The target was the DUF2188 domain-containing protein from Lysobacter.

Target sequence: MSTLTTIYEVVPHASRCWRLRINGAHEIAFPNRDIARAAARVRARRQNQDTGGHTEVWVERLDGRMDREAVFVGRPGYGWAAEWRRQ

Starting minibinder sequence: QRFEGRRSMEEAIRIARRVRRRLYPGASPESVLAIAAYLRALDVEDPEAFERLLRLIDEDPPEGRRFFERQSRKRGELADEVLEEFDDALA

Structure prediction before any mutation:
Amino acid sequence: MSTLTTIYEVVPHASRCWRLRINGAHEIAFPNRDIARAAARVRARRQNQDTGGHTEVWVERLDGRMDREAVFVGRPGYGWAAEWRRQ
Amino acid sequence: QRFEGRRSMEEAIRIARRVRRRLYPGASPESVLAIAAYLRALDVEDPEAFERLLRLIDEDPPEGRRFFERQSRKRGELADEVLEEFDDALA
Repeated sequence: MSTLTTIYEVVPHASRCWRLRINGAHEIAFPNRDIARAAARVRARRQNQDTGGHTEVWVERLDGRMDREAVFVGRPGYGWAAEWRRQ
Repeated sequence: QRFEGRRSMEEAIRIARRVRRRLYPGASPESVLAIAAYLRALDVEDPEAFERLLRLIDEDPPEGRRFFERQSRKRGELADEVLEEFDDALA
């Protein structure tokens, strides 16, 4: 739980949609790349805040290479304490 | 504050479901919140464009899709902020 690294990948899906793939699984198809990458970033940030886990967002370029567009640095053992500190 | 003068969260989600069904049937139901965030951003920054999108959904879906995509490209960063607030409100 507190030590997991979660990789959010944004890749093409069918001709008009883009997928958010989470640790190679659990895929969500979004209308376009901009919406998928925004959703990925928000989810990655939320997961880092709530769990303290390390998260990254990777987005596929037109040439097929992946760019790391966001990193939310993990803090082992942090998750429950982070929620309490938001008070 | 950021909800002031805007459609309610429930209405934005309802419209987002319609956008998904009519324009993006391949998109997952889970994408609806992200679509709603972009719709809220569009309504705030350009209400005339928002109203045009609502008409296009019914009258010319292919043009509605192209129009939505152009608007989405313009508003990527703003939608992040609105999407976070939707998540907070729903949590």

All structures were computed rather than measured, as was every verdict on whether a swap strengthened binding, weakened it or left it alone.

## Step 1: Asp87Leu

With Asp87Leu, in the binder's fourth helix, predicted affinity rose sharply. The aspartate had only grazed Val42 and Arg46 on the target's helix, whereas leucine packed against Arg46. Nearby, binder Glu84 shifted its packing from target Arg45 to Arg46 and gained a salt bridge there, and binder Glu69 came to rest against target Asn32.

Arginine has a hydrocarbon stem beneath its charged tip, so a plausible reading is that leucine covered the stem while a neighboring acid paired with the charge. This variant became the working design.

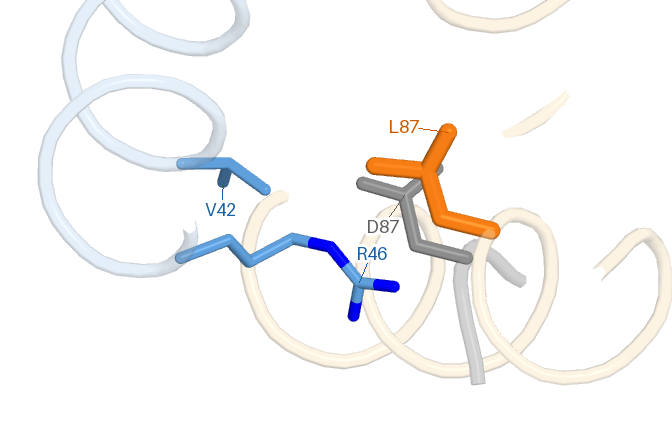
Asp87Leu beside target Val42 and Arg46, with the old side chain in gray, the new one in orange and the target's residues in blue. Here and below, any dashes link polar atoms that lie close in one sampled model; only those that persist from model to model count as bonds in the text.

## Step 2: Glu84Pro

Glu84Pro, in the same helix, was predicted to be severely deleterious. Glutamate had lain against target Val42 and Arg46 and formed salt bridges with Arg45 and Arg46. With proline, the binder could not be placed reliably on the target. Proline both removes the charge and tends to disrupt helices, and either effect may have been responsible. Glu84 stayed.

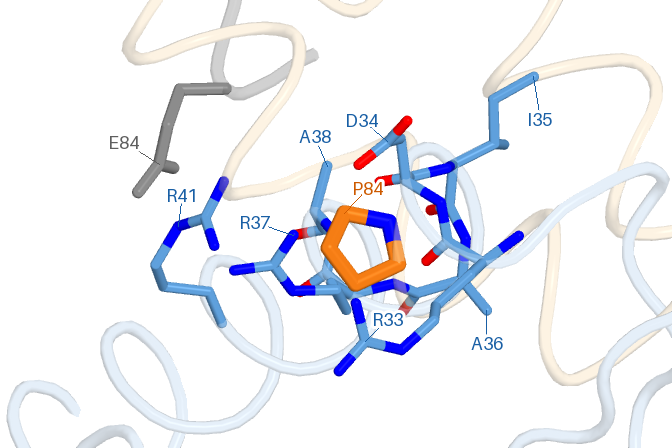
Glu84Pro laid onto the earlier design's pose, with target residues including Asp34, Ile35, Ala38 and Arg41.

## Step 3: Arg65Glu

The charge reversal Arg65Glu, earlier in the fourth helix, was predicted to be neutral. The binder's arginine had sat near the like charge of target Arg16, on a strand. Glutamate removed that repulsion but hardly reached Arg16, and binder Glu69 lost its packing against target Asn32. The repulsion had perhaps cost little, as is common for charges exposed to water. The swap was not kept.

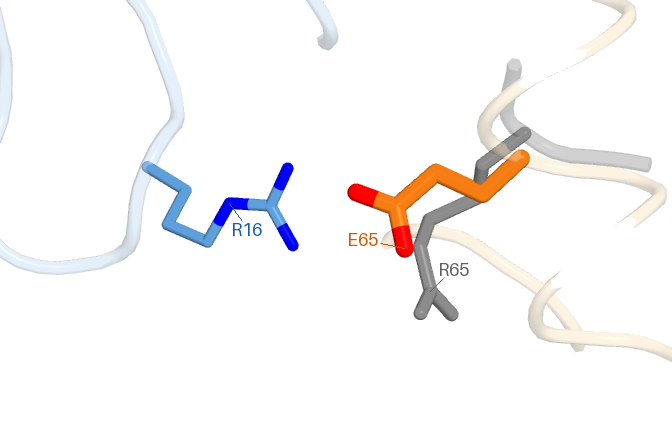
Arg65Glu shown with target Arg16.

## Step 4: Leu83Asp

Predicted affinity fell steeply with Leu83Asp, also in the fourth helix. Leucine had packed against target Val42, but aspartate found no lasting partner. Binder Tyr38 lost its contacts with target Asp34 and Ala38, and binder Glu69 left target Asn32. New contacts from binder Arg73 to target Asp34 and from binder Leu87 to target Val42 did not compensate. A short, charged side chain probably could not replace leucine on this nonpolar surface, and Leu83 was retained.

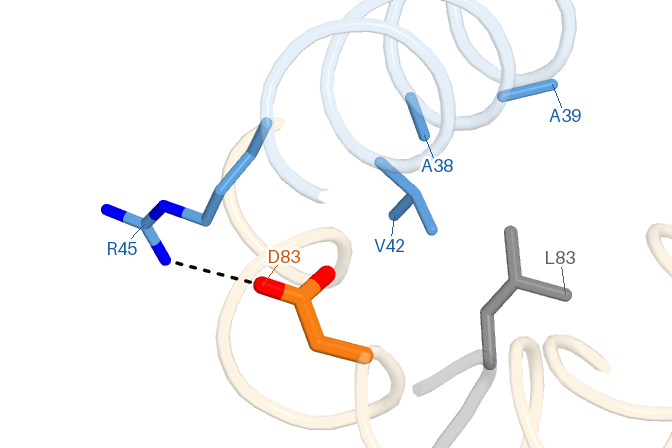
Leu83Asp with target Ala38, Ala39, Val42 and Arg45.

## Step 5: Tyr38Asp

In the binder's second helix, Tyr38Asp was predicted to destabilize the complex. Tyrosine had hydrogen-bonded to the backbone of target Asp34 while leaning on target Ile35 and Ala38. Aspartate preserved only the Ile35 contact. The site seemed to suit tyrosine's combination of a broad ring for packing and a distant hydroxyl for hydrogen bonding, so the working design kept it.

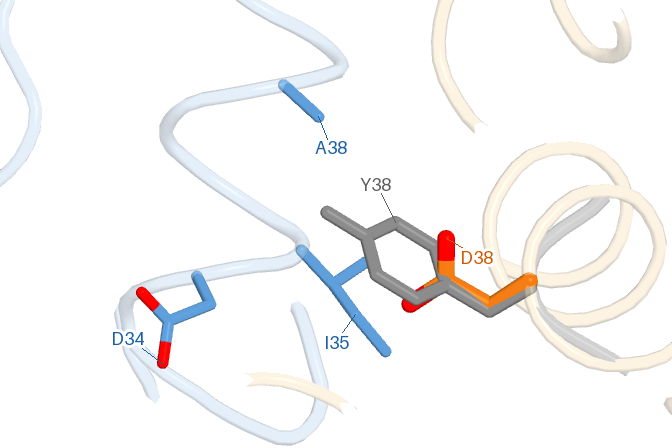
Tyr38Asp with target Asp34, Ile35 and Ala38.

## Step 6: Leu83Ser

Leu83Ser was predicted to be very harmful and was set aside. Leucine had rested on target Val42, whereas the serine variant gave no trustworthy model of the complex from which to read contacts. Because serine is uncharged, the result suggested that aspartate's charge had not been the only problem at this position. Losing leucine's nonpolar bulk was probably costly in itself.

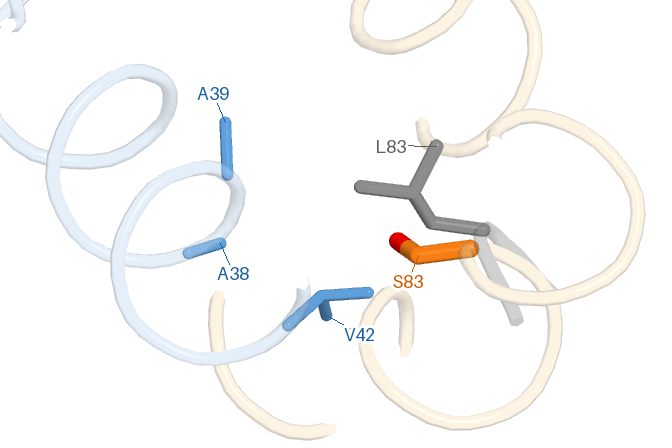
Leu83Ser with target Ala38, Ala39 and Val42.

## Step 7: Asp80Glu

Asp80Glu, which lengthened an acid in the fourth helix by one methylene group, was predicted to be beneficial. Aspartate had formed a salt bridge with target Arg41 and touched Val42. Glutamate kept these contacts, added packing against target Ala38 and Arg41, and reached Arg45 for a further salt bridge, although binder Glu69 slipped off target Asn32.

The extra length apparently let the same charge serve neighboring arginines while covering more of the target's helix. The swap entered the working design.

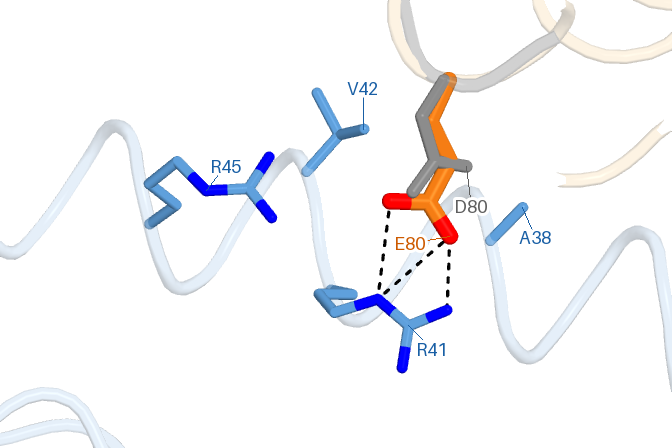
Asp80Glu among target Ala38, Arg41, Val42 and Arg45.

## Step 8: Arg73Asp

Predicted affinity held about level with Arg73Asp, in the fourth helix. Arginine had only brushed target Asp34, and the new aspartate put a like charge near it. Neither the attraction nor the repulsion appeared to matter much at so loose a contact. The working design kept Arg73.

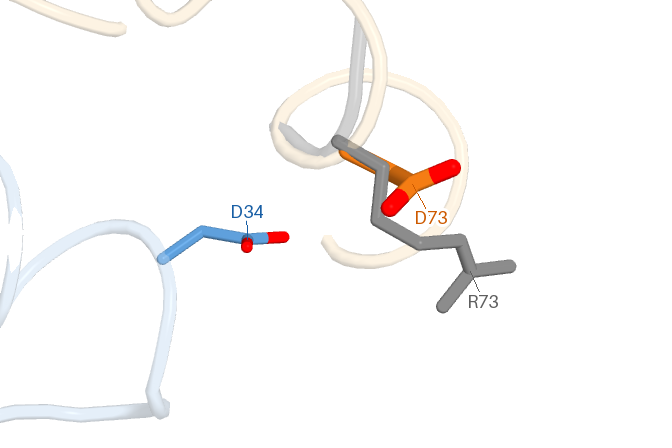
Arg73Asp shown with target Asp34.

## Step 9: Glu69Asp

Shortening an acid in the fourth helix, Glu69Asp, was predicted to stabilize the complex. Glutamate by now made only glancing contact with Asn32, in a target loop, while aspartate hydrogen-bonded to it. The shorter, less flexible side chain probably held its carboxylate in a better place for the asparagine's amide. Together with step 7, this suggested that an acid's length must match the distance to its partner. Asp69 was carried forward.

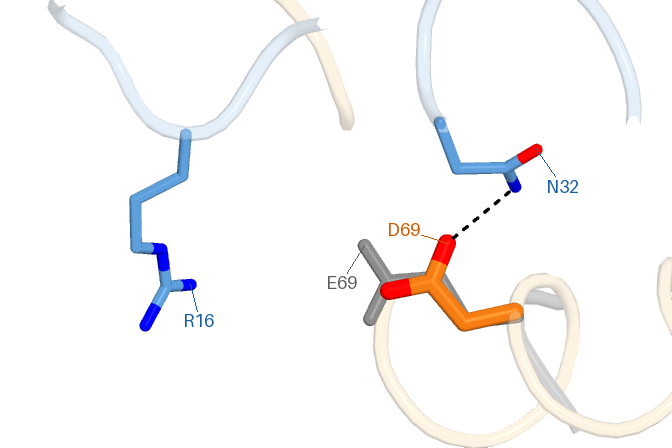
Glu69Asp with target Arg16 and Asn32.

## Step 10: Ala34Val

Ala34Val, in the second helix, was predicted to be harmless but brought no clear gain. Alanine had packed against target Phe30, and valine reached target Ile35 and Ala39 as well. The added contacts alone did not explain the outcome, though valine's poorer fit to helical backbones may have offset them. Alanine remained in the working design.

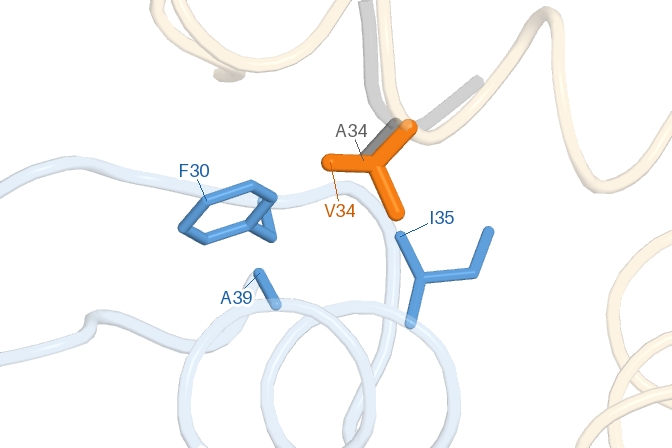
Ala34Val with target Phe30, Ile35 and Ala39.

## Step 11: Ser72His

With Ser72His, in the fourth helix, predicted affinity fell. Serine had hydrogen-bonded to target Asn32. Histidine kept that bond and added packing against target Asp34 and Ile35, so the contacts offered no direct explanation. The ring may have crowded the site or been costly to withdraw from water. The swap was dropped.

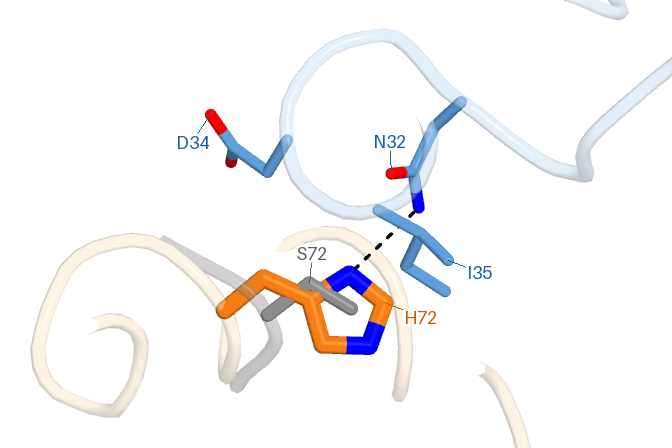
Ser72His with target Asn32, Asp34 and Ile35.

## Step 12: Leu83Lys

Leu83Lys was predicted to destabilize the complex greatly. Lysine gave up leucine's contact with target Val42 without settling on another, and binder Glu80 lost its packing against target Ala38, Arg41 and Val42. Binder Leu87 picked up Val42 and binder Arg65 hydrogen-bonded to the backbone of target Ser15, but these did not make up the loss. Lysine's positive tip probably suited neither the valine nor the surrounding arginines. Leucine stayed.

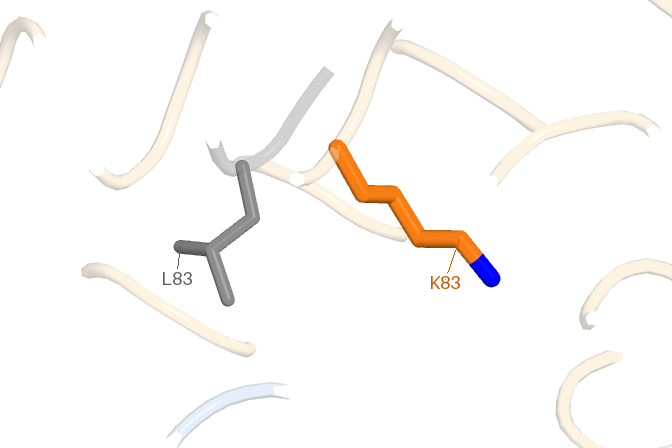
Leu83Lys with the old binder laid onto the new pose and no target residue close enough to draw.

## Step 13: Leu83Pro

Leu83Pro brought a large drop in predicted affinity and was discarded. Proline made no persistent contact with the target, and binder Leu87 and Leu90 met target Val42 instead. Binder Glu80 lost its packing against target Ala38 and Arg41, and binder Glu30 came away from target Ile28. Losing the leucine, perhaps along with a distortion of the helix, seemed to have shifted how the binder sat.

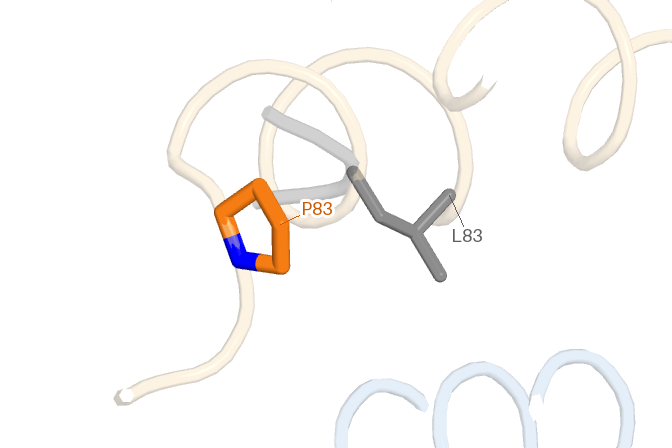
Leu83Pro with the old binder superimposed on the new pose, where no target residue is near enough to show.

## Step 14: Arg7Tyr

In the binder's first helix, Arg7Tyr was predicted to be neutral. Neither side chain engaged the target consistently, which likely explains why so large a chemical change mattered so little. The working design was left as it was.

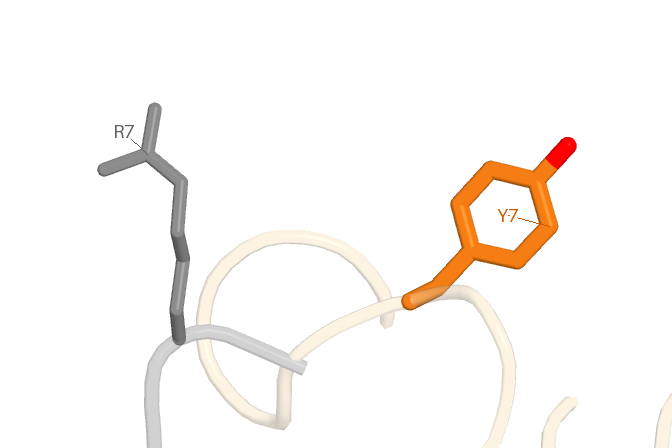
Arg7Tyr with the old binder laid onto the new pose and no target residue within drawing range.

## Step 15: Glu84Asp

Glu84Asp left predicted affinity essentially unchanged. Aspartate kept the salt bridges to target Arg45 and Arg46 and gained a backbone hydrogen bond with Arg46, but lacked glutamate's packing against Val42 and Arg46. Elsewhere, binder Glu80 lost its salt bridge to target Arg45, binder Leu83 reached target Ala39, and binder Arg65 hydrogen-bonded to the backbone of target Ser15.

Gains and losses appeared to cancel. Unlike proline, either acid could serve here, and Glu84 was retained.

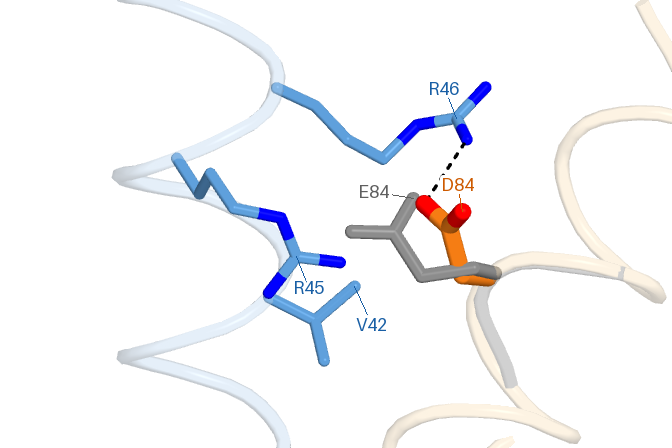
Glu84Asp with target Val42, Arg45 and Arg46.

## Step 16: Pro62Glu

Pro62Glu, near the start of the fourth helix, was predicted to be neither helpful nor harmful. Proline had no regular partner on the target, whereas glutamate formed a salt bridge with target Arg16. As in step 3, a more complementary charge near Arg16 made little difference, possibly because water competed for it. The swap was not adopted.

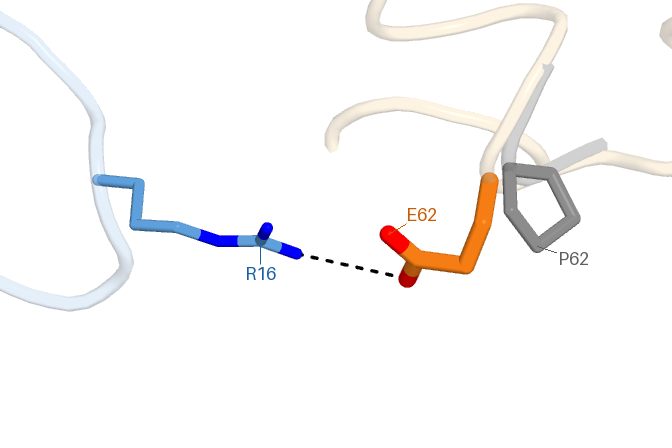
Pro62Glu shown with target Arg16.

## The final design and what the predictions favored

The best design of the series was the one reached in step 9, carrying Asp87Leu, Asp80Glu and Glu69Asp. Its predicted affinity was far above that of the start, and its interface was modelled with confidence.

Final sequence: QRFEGRRSMEEAIRIARRVRRRLYPGASPESVLAIAAYLRALDVEDPEAFERLLRLIDEDPPEGRRFFDRQSRKRGELAEEVLEEFLDALA

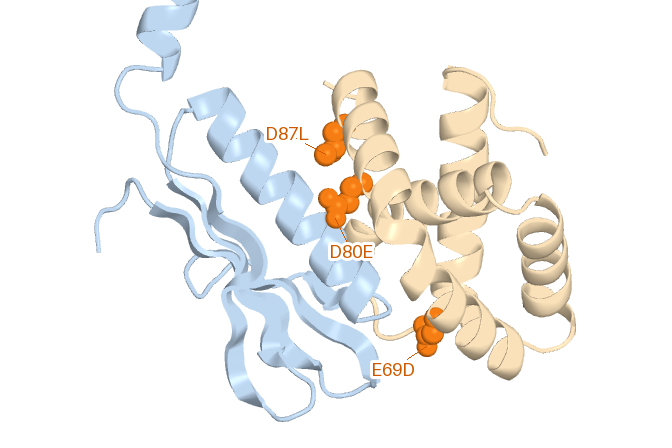
The whole final complex, with the target in pale blue, the binder in pale orange and the side chains that differ from the start as orange spheres.

Against the target's helix, the predictions favored nonpolar side chains interspersed with acids. On the binder, that meant Leu83 on target Val42 and Leu87 along target Arg46. It also meant glutamate at binder position 80, long enough to bridge target Arg41 and Arg45, and either glutamate or aspartate at position 84 for target Arg45 and Arg46.

Around target Asn32, they favored short hydrogen-bonding side chains, the binder's Asp69 and Ser72. Binder Tyr38 supplied a ring and a hydrogen bond beside target Asp34 and Ile35, and either alanine or valine served at binder position 34 against target Phe30. Other binder contacts went untested: Tyr24, Ala27, Ser28, Glu30, Ser31 and Ile35 along the target's Ile28 to Pro31 stretch, and Asp88 with target Arg46.

The predictions argued most strongly against a charged residue, serine or proline at binder position 83 and against proline at 84. They also disfavored aspartate at 38 and the bulkier histidine at 72. Changing the charge at binder positions 7, 62, 65 or 73 offered little, and extra contacts alone did not guarantee higher predicted affinity.